Q: The target is cytochrome c from Leptospira: MIETQKEKRFRFLFVFFLLSASSILQNCSLAEDAELKKGREIFEKYCVLCHGSEGLGNGKLANGKNVRPANLQISRLTDEQKYQIITKGGQAVGRSSFMPPWGLEFSQSDLKSLVLYINTLKKQ

The starting design is a 66-residue minibinder: MKFTPEEIEEKFEMAKQLETKEEIEALYMIIKAFYTWMVKYKEYTEENLKDFKKKLKILEELLKKV

The two are predicted to dock like this:
């Protein structure tokens, strides 16, 4: 019995589809890991001085007359609210004037990555 | 965006506790973030702008020594 050309072609296309789907899923996972890594790099380099390495608001520069960095572990803010505060600074949203506006120093995607990382600090 | 001279000096005096090049670079970027925003959006007093520019110069010189 001769296997049909249509059946051989279907089996080939099915295997090709499975290989392509696997590559797509791997790329999505790698992109999220890279985004979290980028957000972590920004946080560790520029945010820790005030917020502390665990986001408790206990960094080296946290003490001062008019400065109380937020405890990011207990934040109730939405991602958009966090993004706006980080972009525009604390004073622009009625918070501490010592929270700097980062919107001109980092790209929009970098700041979204930072928010993604900050969300990993929250206590469940 | 407005700060008293005392507020600016308080934060800068706390910077004397910074020990590593990385920490001093982080402070520089924090002050630069305020400065660039003030300039772009014209949200400043002349006193704040002058003070922040001066602080940036001091930190630039300090980074050359570390």
């Amino acid at each position: 019995m001769i296997e049909t050309q249509k059946e051989k072609r279907f089996r080939f296309l099915f295997v090709f589809f499975l290989l392509s789907a696997s590559s797509i899923l791997q790329n999505c996972s790698l992109a999220e890991d890279a985004e979290l890594k980028k957000g972590r790099e920004i946080f560790e380099k520029y945010c820790v001085l005030c917020h502390g390495s665990e986001g408790l608001g206990n960094g080296k520069l946290a003490n001062g007359k008019n400065v109380r960095p937020a405890n990011l572990q207990i934040s109730r803010l939405t991602d958009e609210q966090k993004y706006q505060i980080i972009t525009k600074g604390g004073q622009a949203v009625g918070r501490s004037s010592f929270m700097p506006p980062w919107g001109l120093e980092f790209s929009q995607s970098d700041l979204k990555s930072l928010v993604l990382y900050i969300n990993t600090l929250k206590k469940q | 965006m407005k700060f008293t001279p005392e507020e600016i000096e308080e934060k800068f005096e706390m910077a004397k506790q910074l020990e590593t090049k990385e920490e001093i670079e982080a402070l520089y970027m924090i002050i630069k973030a305020f400065y660039t925003w003030m300039v772009k959006y014209k949200e400043y007093t002349e006193e704040n702008l002058k003070d922040f520019k001066k602080k940036l110069k001091i930190l630039e010189e300090l980074l050359k020594k570390v």

Where do they meet?

A: The binder's N-terminal loop and first two helices cover a site made largely of target loops. It includes a hydrophobic stretch from Phe98 to Trp102, the nonpolar surfaces of Tyr46, Leu49 and Leu61, and the charges of Lys60 and Glu105. All structures and binding outcomes here are computed, not measured. Each mutant is made from the baseline, the best design so far, and compared with it.

Q: What happens with M14H in the binder's helix 1 and A33K in helix 2?

A: Predicted affinity falls sharply. Binder Met14 originally rests against target Leu61 and Asn63, and Ala33 against target Trp102 and Glu105. The mutant cannot be placed reliably, so there are no new contacts to compare. Added polarity at either position, or bulk at 33, could be responsible.

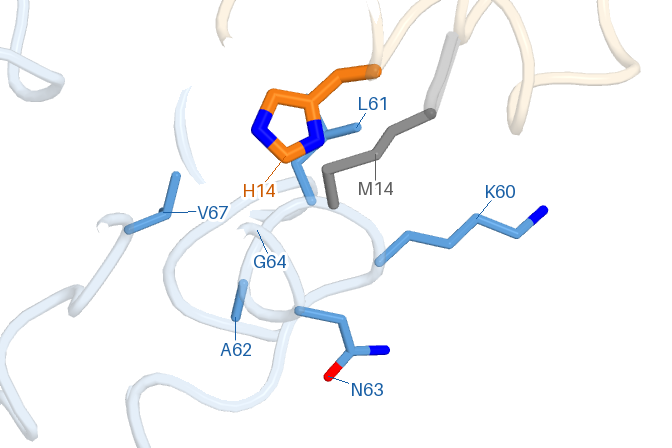
M14H, with the old side chain gray, the new one orange, and target residues including Leu61 and Asn63 blue. Dashes in these pictures mark polar contacts in a single prediction; the discussion ignores those that don't recur across predictions.

Q: And L27F with T36R, both in helix 2?

A: This mutant is predicted to bind better and becomes the baseline. Phe27 settles against target Leu61, which leucine only grazes. Arg36 trades threonine's hydrogen bond to target Glu105 for a salt bridge and bonds to the Leu104 backbone, while binder Lys32 loses its own bridge to Glu105. Fuller packing or the new polar contacts may help, but this pair does not separate them.

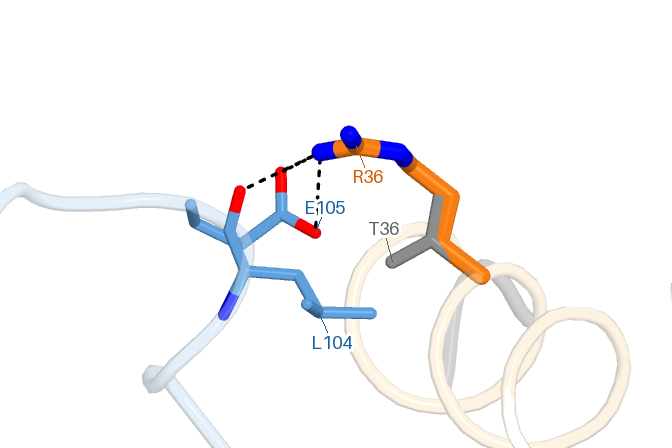
T36R beside target Leu104 and Glu105.

Q: What about A26F and M29L, in the same helix?

A: The predicted effect is negative. Phe26 touches target Lys45 and Leu49 but gives up alanine's contact with Tyr46. Leu29 keeps target Tyr46 but loses methionine's reach to Trp102. A bulky ring and a shorter, branched chain may together fit these aromatics less well.

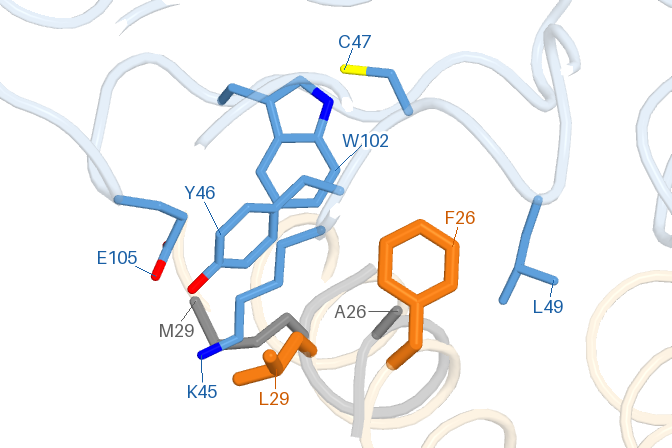
A26F and M29L with target Lys45, Tyr46, Leu49 and Trp102.

Q: How does K11A in helix 1 fare with A26E?

A: Predicted affinity is about the same, so neither is kept. Ala11 still touches target Phe98 but lacks lysine's hydrogen bond to the Leu61 backbone. Glu26 adds hydrogen bonds to the target backbone at Cys47, Val48 and Leu49. A gain may offset a loss, or both replacements may matter little.

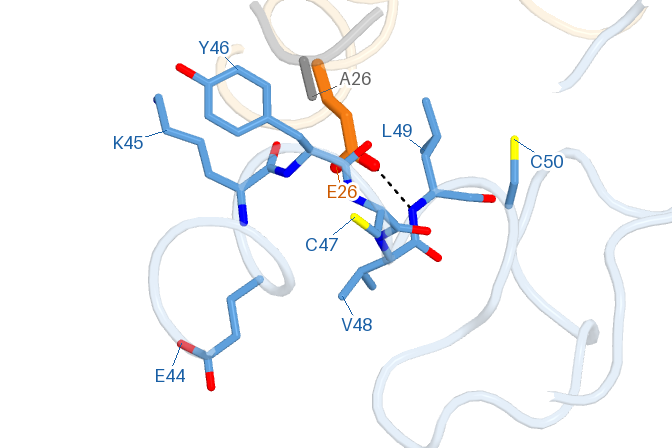
A26E alongside target residues Glu44 through Cys50.

Q: And K11F alone?

A: Predicted affinity rises, and Phe11 joins the baseline. It gives up the hydrogen bond to target Leu61 and lies against Val67 and Phe98. An aromatic ring probably suits this nonpolar patch better than lysine, whose charge is costly to shield from water, and it covers more surface than alanine.

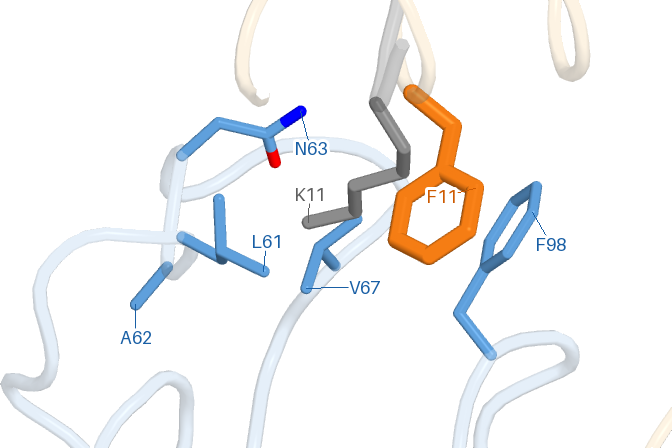
K11F among target Leu61, Val67 and Phe98.

Q: What does E7K in helix 1 do together with A33K?

A: That mutant is a far poorer predicted binder. Lys7 keeps target Phe98 but loses glutamate's contact with Asn66. Lys33 forms a salt bridge with target Glu105, yet both it and binder Met29 lose Trp102. Both mutants carrying A33K fall steeply, suggesting that a long, charged chain fits badly here, though it is not tested alone.

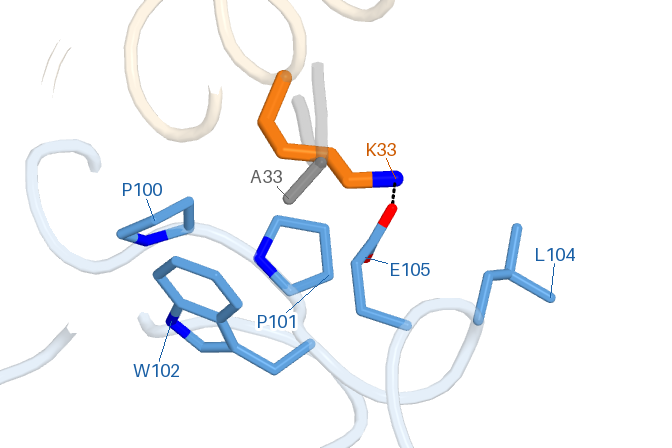
A33K with target Pro100, Pro101, Trp102 and Glu105.

Q: What about M14F with E23D in helix 2?

A: The predicted effect is neutral. Phe14 retains methionine's contacts with target Leu61 and Asn63 and adds Ala62. The shorter Asp23 still bridges to target Lys60. Each replacement preserves the position's basic chemistry, which may be why little changes.

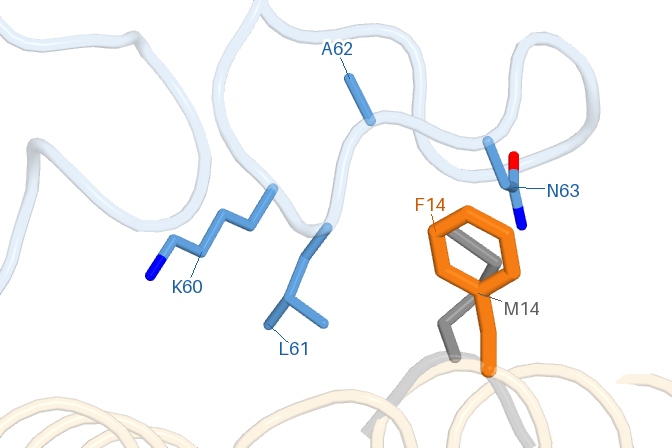
M14F next to target Leu61, Ala62 and Asn63.

Q: And M29K?

A: Predicted affinity holds steady. Like methionine, lysine reaches target Tyr46 and Trp102, presumably through its long hydrocarbon stem. It adds contact with target Phe106 and a salt bridge to Glu105, but the cost of partly burying a charge may cancel that benefit.

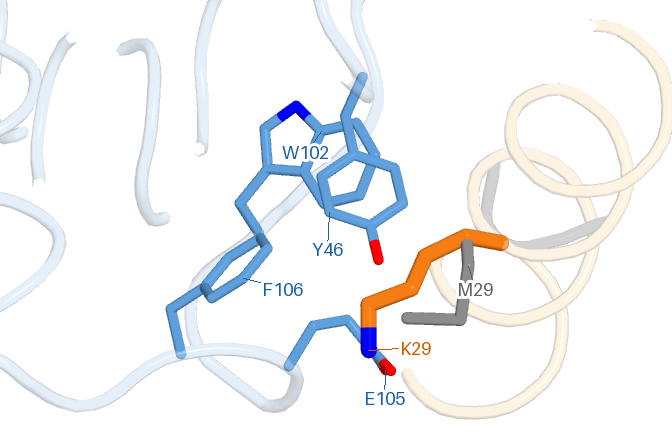
M29K amid target Tyr46, Trp102, Glu105 and Phe106.

Q: How about F3Y in the N-terminal loop and K55L in helix 3?

A: This is a better predicted binder, and both replacements carry forward. Tyr3 keeps target Ser97 and exchanges Phe98 for Gln91, a polar neighbour compatible with its hydroxyl. Binder Glu7 and Glu10 gain hydrogen bonds to target Ser97 and Asn66, respectively, while Phe11 loses target Val67. Position 55 has no lasting target contact before or after, so any contribution is probably indirect, perhaps through helix stability. Neither replacement can take sole credit.

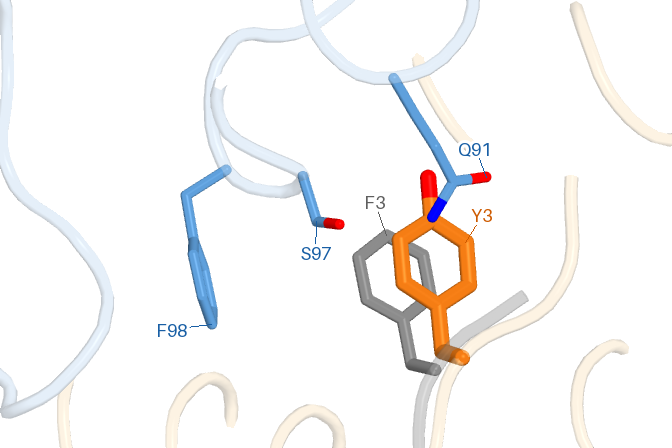
F3Y with target Gln91, Ser97 and Phe98.

Q: What does R36Y do?

A: It is predicted to bind about as well as the baseline. Tyr36 only brushes target Leu104 and Glu105, losing arginine's salt bridge and backbone hydrogen bond. Those interactions may be worth little overall, as is common where water competes for them.

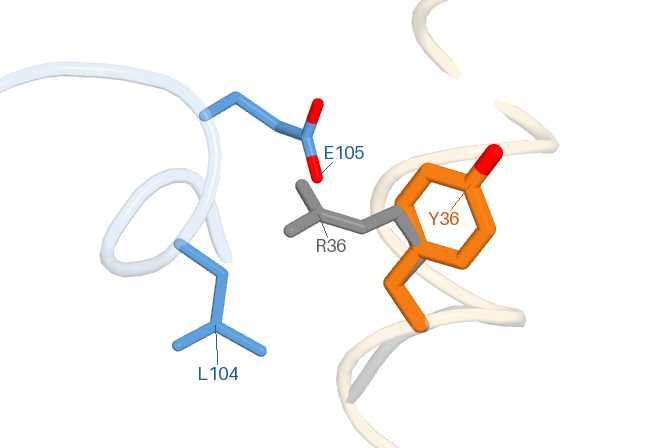
R36Y near target Leu104 and Glu105.

Q: And M1Q at the N-terminus with A26L?

A: Predicted affinity falls. Gln1 loses methionine's hydrophobic contact with target Pro101. Leu26 presses against target Tyr46 and Leu49, which alanine only skims in this baseline, while binder Glu10 loses its bonds to target Asn66. Either the lost proline contact or a shift caused by bulk at 26 could explain it.

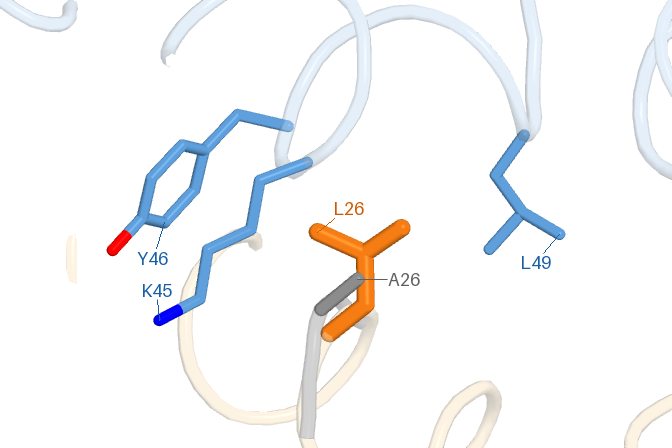
A26L beside target Lys45, Tyr46 and Leu49.

Q: What if A33V accompanies R36Y?

A: There is little predicted change. Val33 keeps alanine's contacts with target Trp102 and Glu105 and adds Pro101, while Tyr36 again sheds arginine's polar bonds. Position 33 apparently has room for a slightly larger nonpolar side chain.

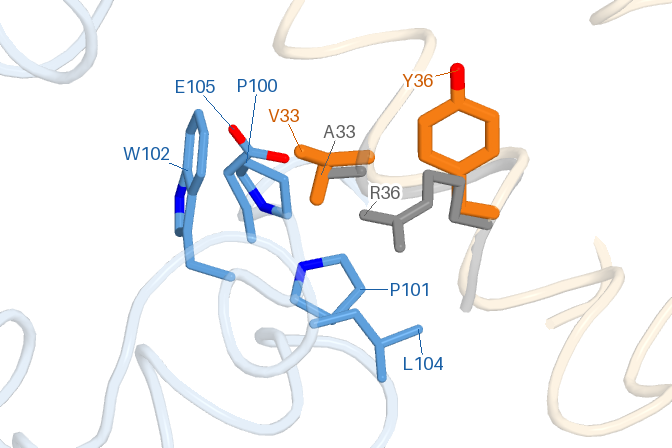
A33V and R36Y with target Pro101, Trp102, Leu104 and Glu105.

Q: How do K2W in the N-terminal loop and E6K in helix 1 fare?

A: Predicted affinity stays level. Residue 2 bonds to target Gln91 through its own backbone, which tryptophan supplies just as lysine does. Neither glutamate nor lysine at 6 engages the target consistently, so these side chains seem to matter little.

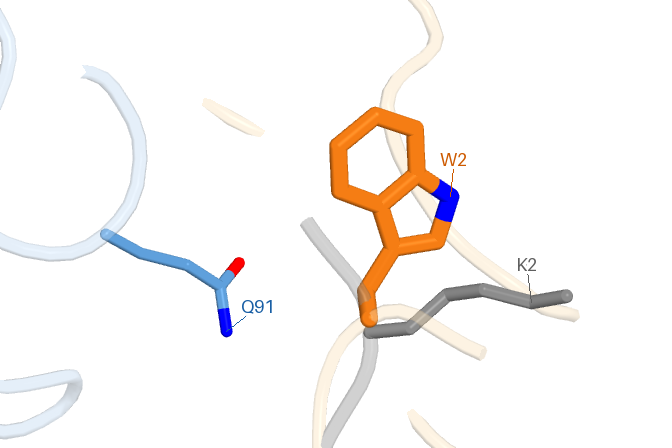
K2W next to target Gln91.

Q: What about reversing a charge with R36E?

A: The predicted effect is roughly neutral. Arginine's salt bridge disappears, and Glu36 puts a negative charge near target Glu105. The contacts would suggest a penalty and do not explain this result.

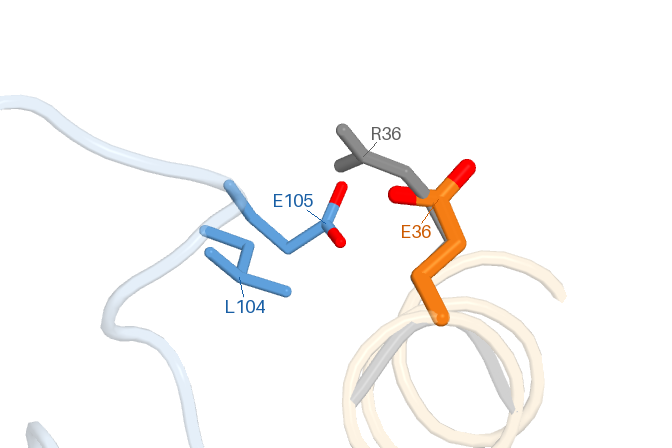
R36E with target Leu104 and Glu105.

Q: And Y3M?

A: The mutant is a comparable predicted binder. Met3 stays against target Ser97 and loses Gln91, implying that neither tyrosine's ring nor its hydroxyl is essential.

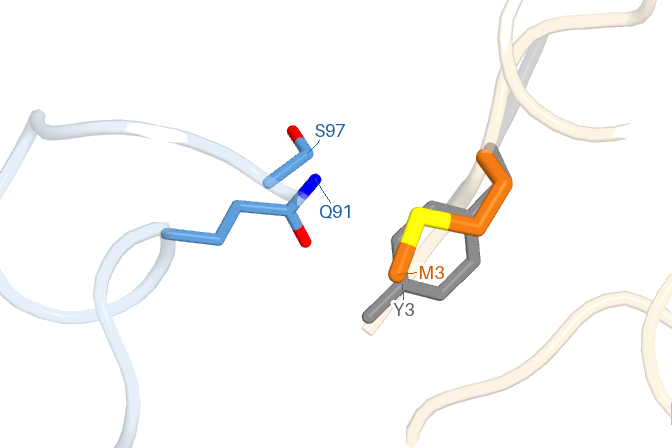
Y3M beside target Gln91 and Ser97.

Q: What happens with Y3T plus E19Q, in the loop after helix 1?

A: Predicted affinity hardly moves. The short Thr3 loses tyrosine's hold on target Gln91 and Ser97, and Gln19 turns a salt bridge with target Lys60 into a hydrogen bond. A neutral polar partner appears sufficient at 19, and the contacts at 3 look dispensable.

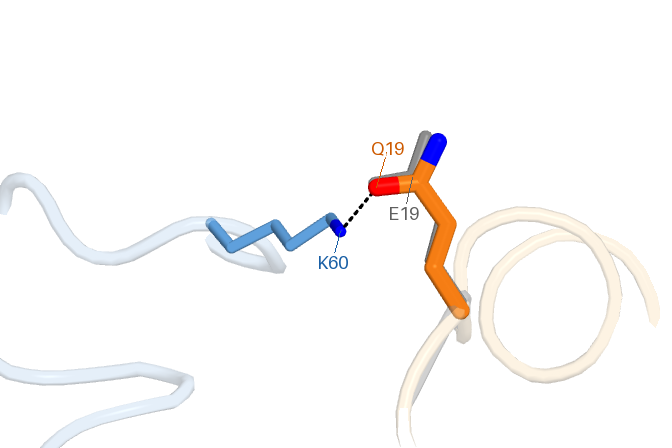
E19Q near target Lys60.

Q: How about A26E with F34W, both in helix 2?

A: The pair is predicted to bind worse. Trp34 covers the same target stretch as phenylalanine, Phe98 to Pro101, and Glu26 adds a bond to the target's Leu49 backbone. However, binder Met29 loses target Trp102, and Arg36 no longer leans on target Leu104. Since A26E also occurs in a neutral mutant, crowding by the larger ring is plausible, but that mutant has a different partner replacement and baseline.

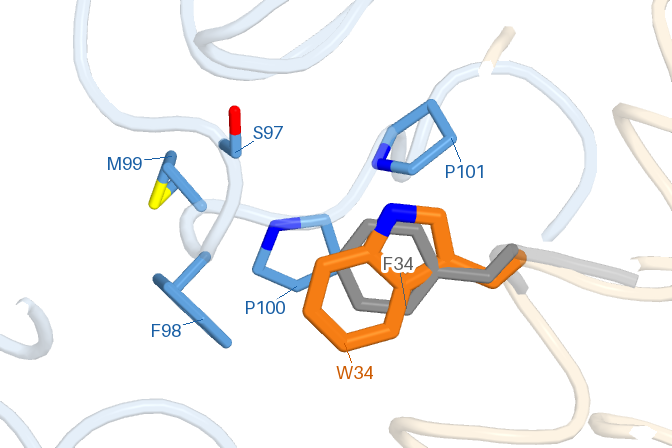
F34W along target residues Ser97 through Pro101.

Q: And L18W, in the loop between helices 1 and 2?

A: The predicted effect is negative. Leu18 nestles against target Leu49 and Leu61, whereas Trp18 finds no stable contact. Binder Gln17 also loses its bond to target Lys60, and Met29 its contact with target Trp102. The indole is probably too large for this spot.

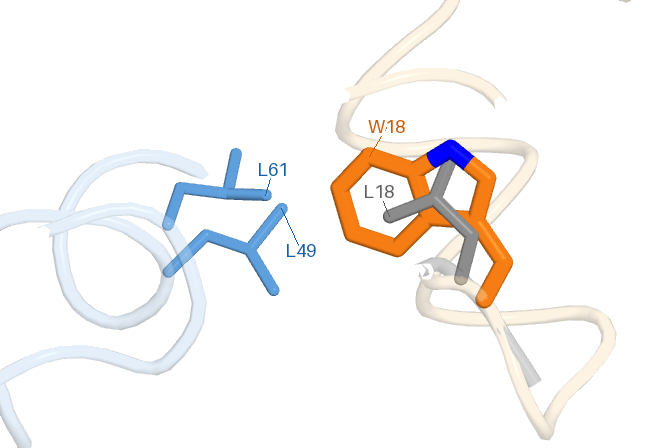
L18W with target Leu49 and Leu61.

Q: Which design is best overall?

A: The one carrying F3Y, K11F, L27F, T36R and K55L. It is predicted to bind far better than the start, with a confidently modelled interface. Its sequence is: MKYTPEEIEEFFEMAKQLETKEEIEAFYMIIKAFYRWMVKYKEYTEENLKDFKKLLKILEELLKKV

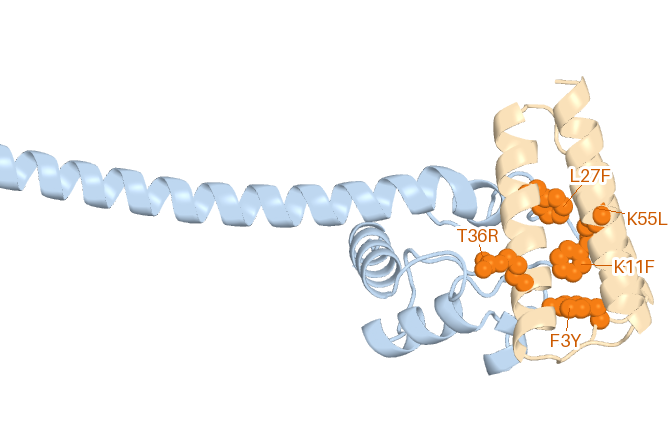
The final complex, with the target pale blue, the binder pale orange, and side chains that differ from the start as orange spheres.

Q: So what does this target want from a binder?

A: The predictions favor a closely fitted hydrophobic face. The clearest evidence is for phenylalanine at binder position 11, against target Phe98, the only replacement shown to raise predicted affinity by itself. Binder Met14, Leu18 and Phe27 surround target Leu61. Binder Ile30, Phe34 and Trp37 cover the target's Pro100 and Pro101 region, although 30 and 37 are never varied. Target Trp102 seems to suit a long, unbranched chain at binder position 29 and a small nonpolar one at 33.

Polar contacts appear more forgiving. Binder Glu19 and Glu23 pair with target Lys60, and mutants with conservative replacements there hold level. Position 36 tolerates even charge reversal, so its salt bridge seems optional, and position 3 accepts varied side chains.

The predictions disfavor tryptophan at 18 and, judging from paired replacements only, lysine at 33, bulky hydrophobic residues at 26 and possibly tryptophan at 34. They favor covering the target's nonpolar patches with side chains that fit, over simply adding bulk or salt bridges.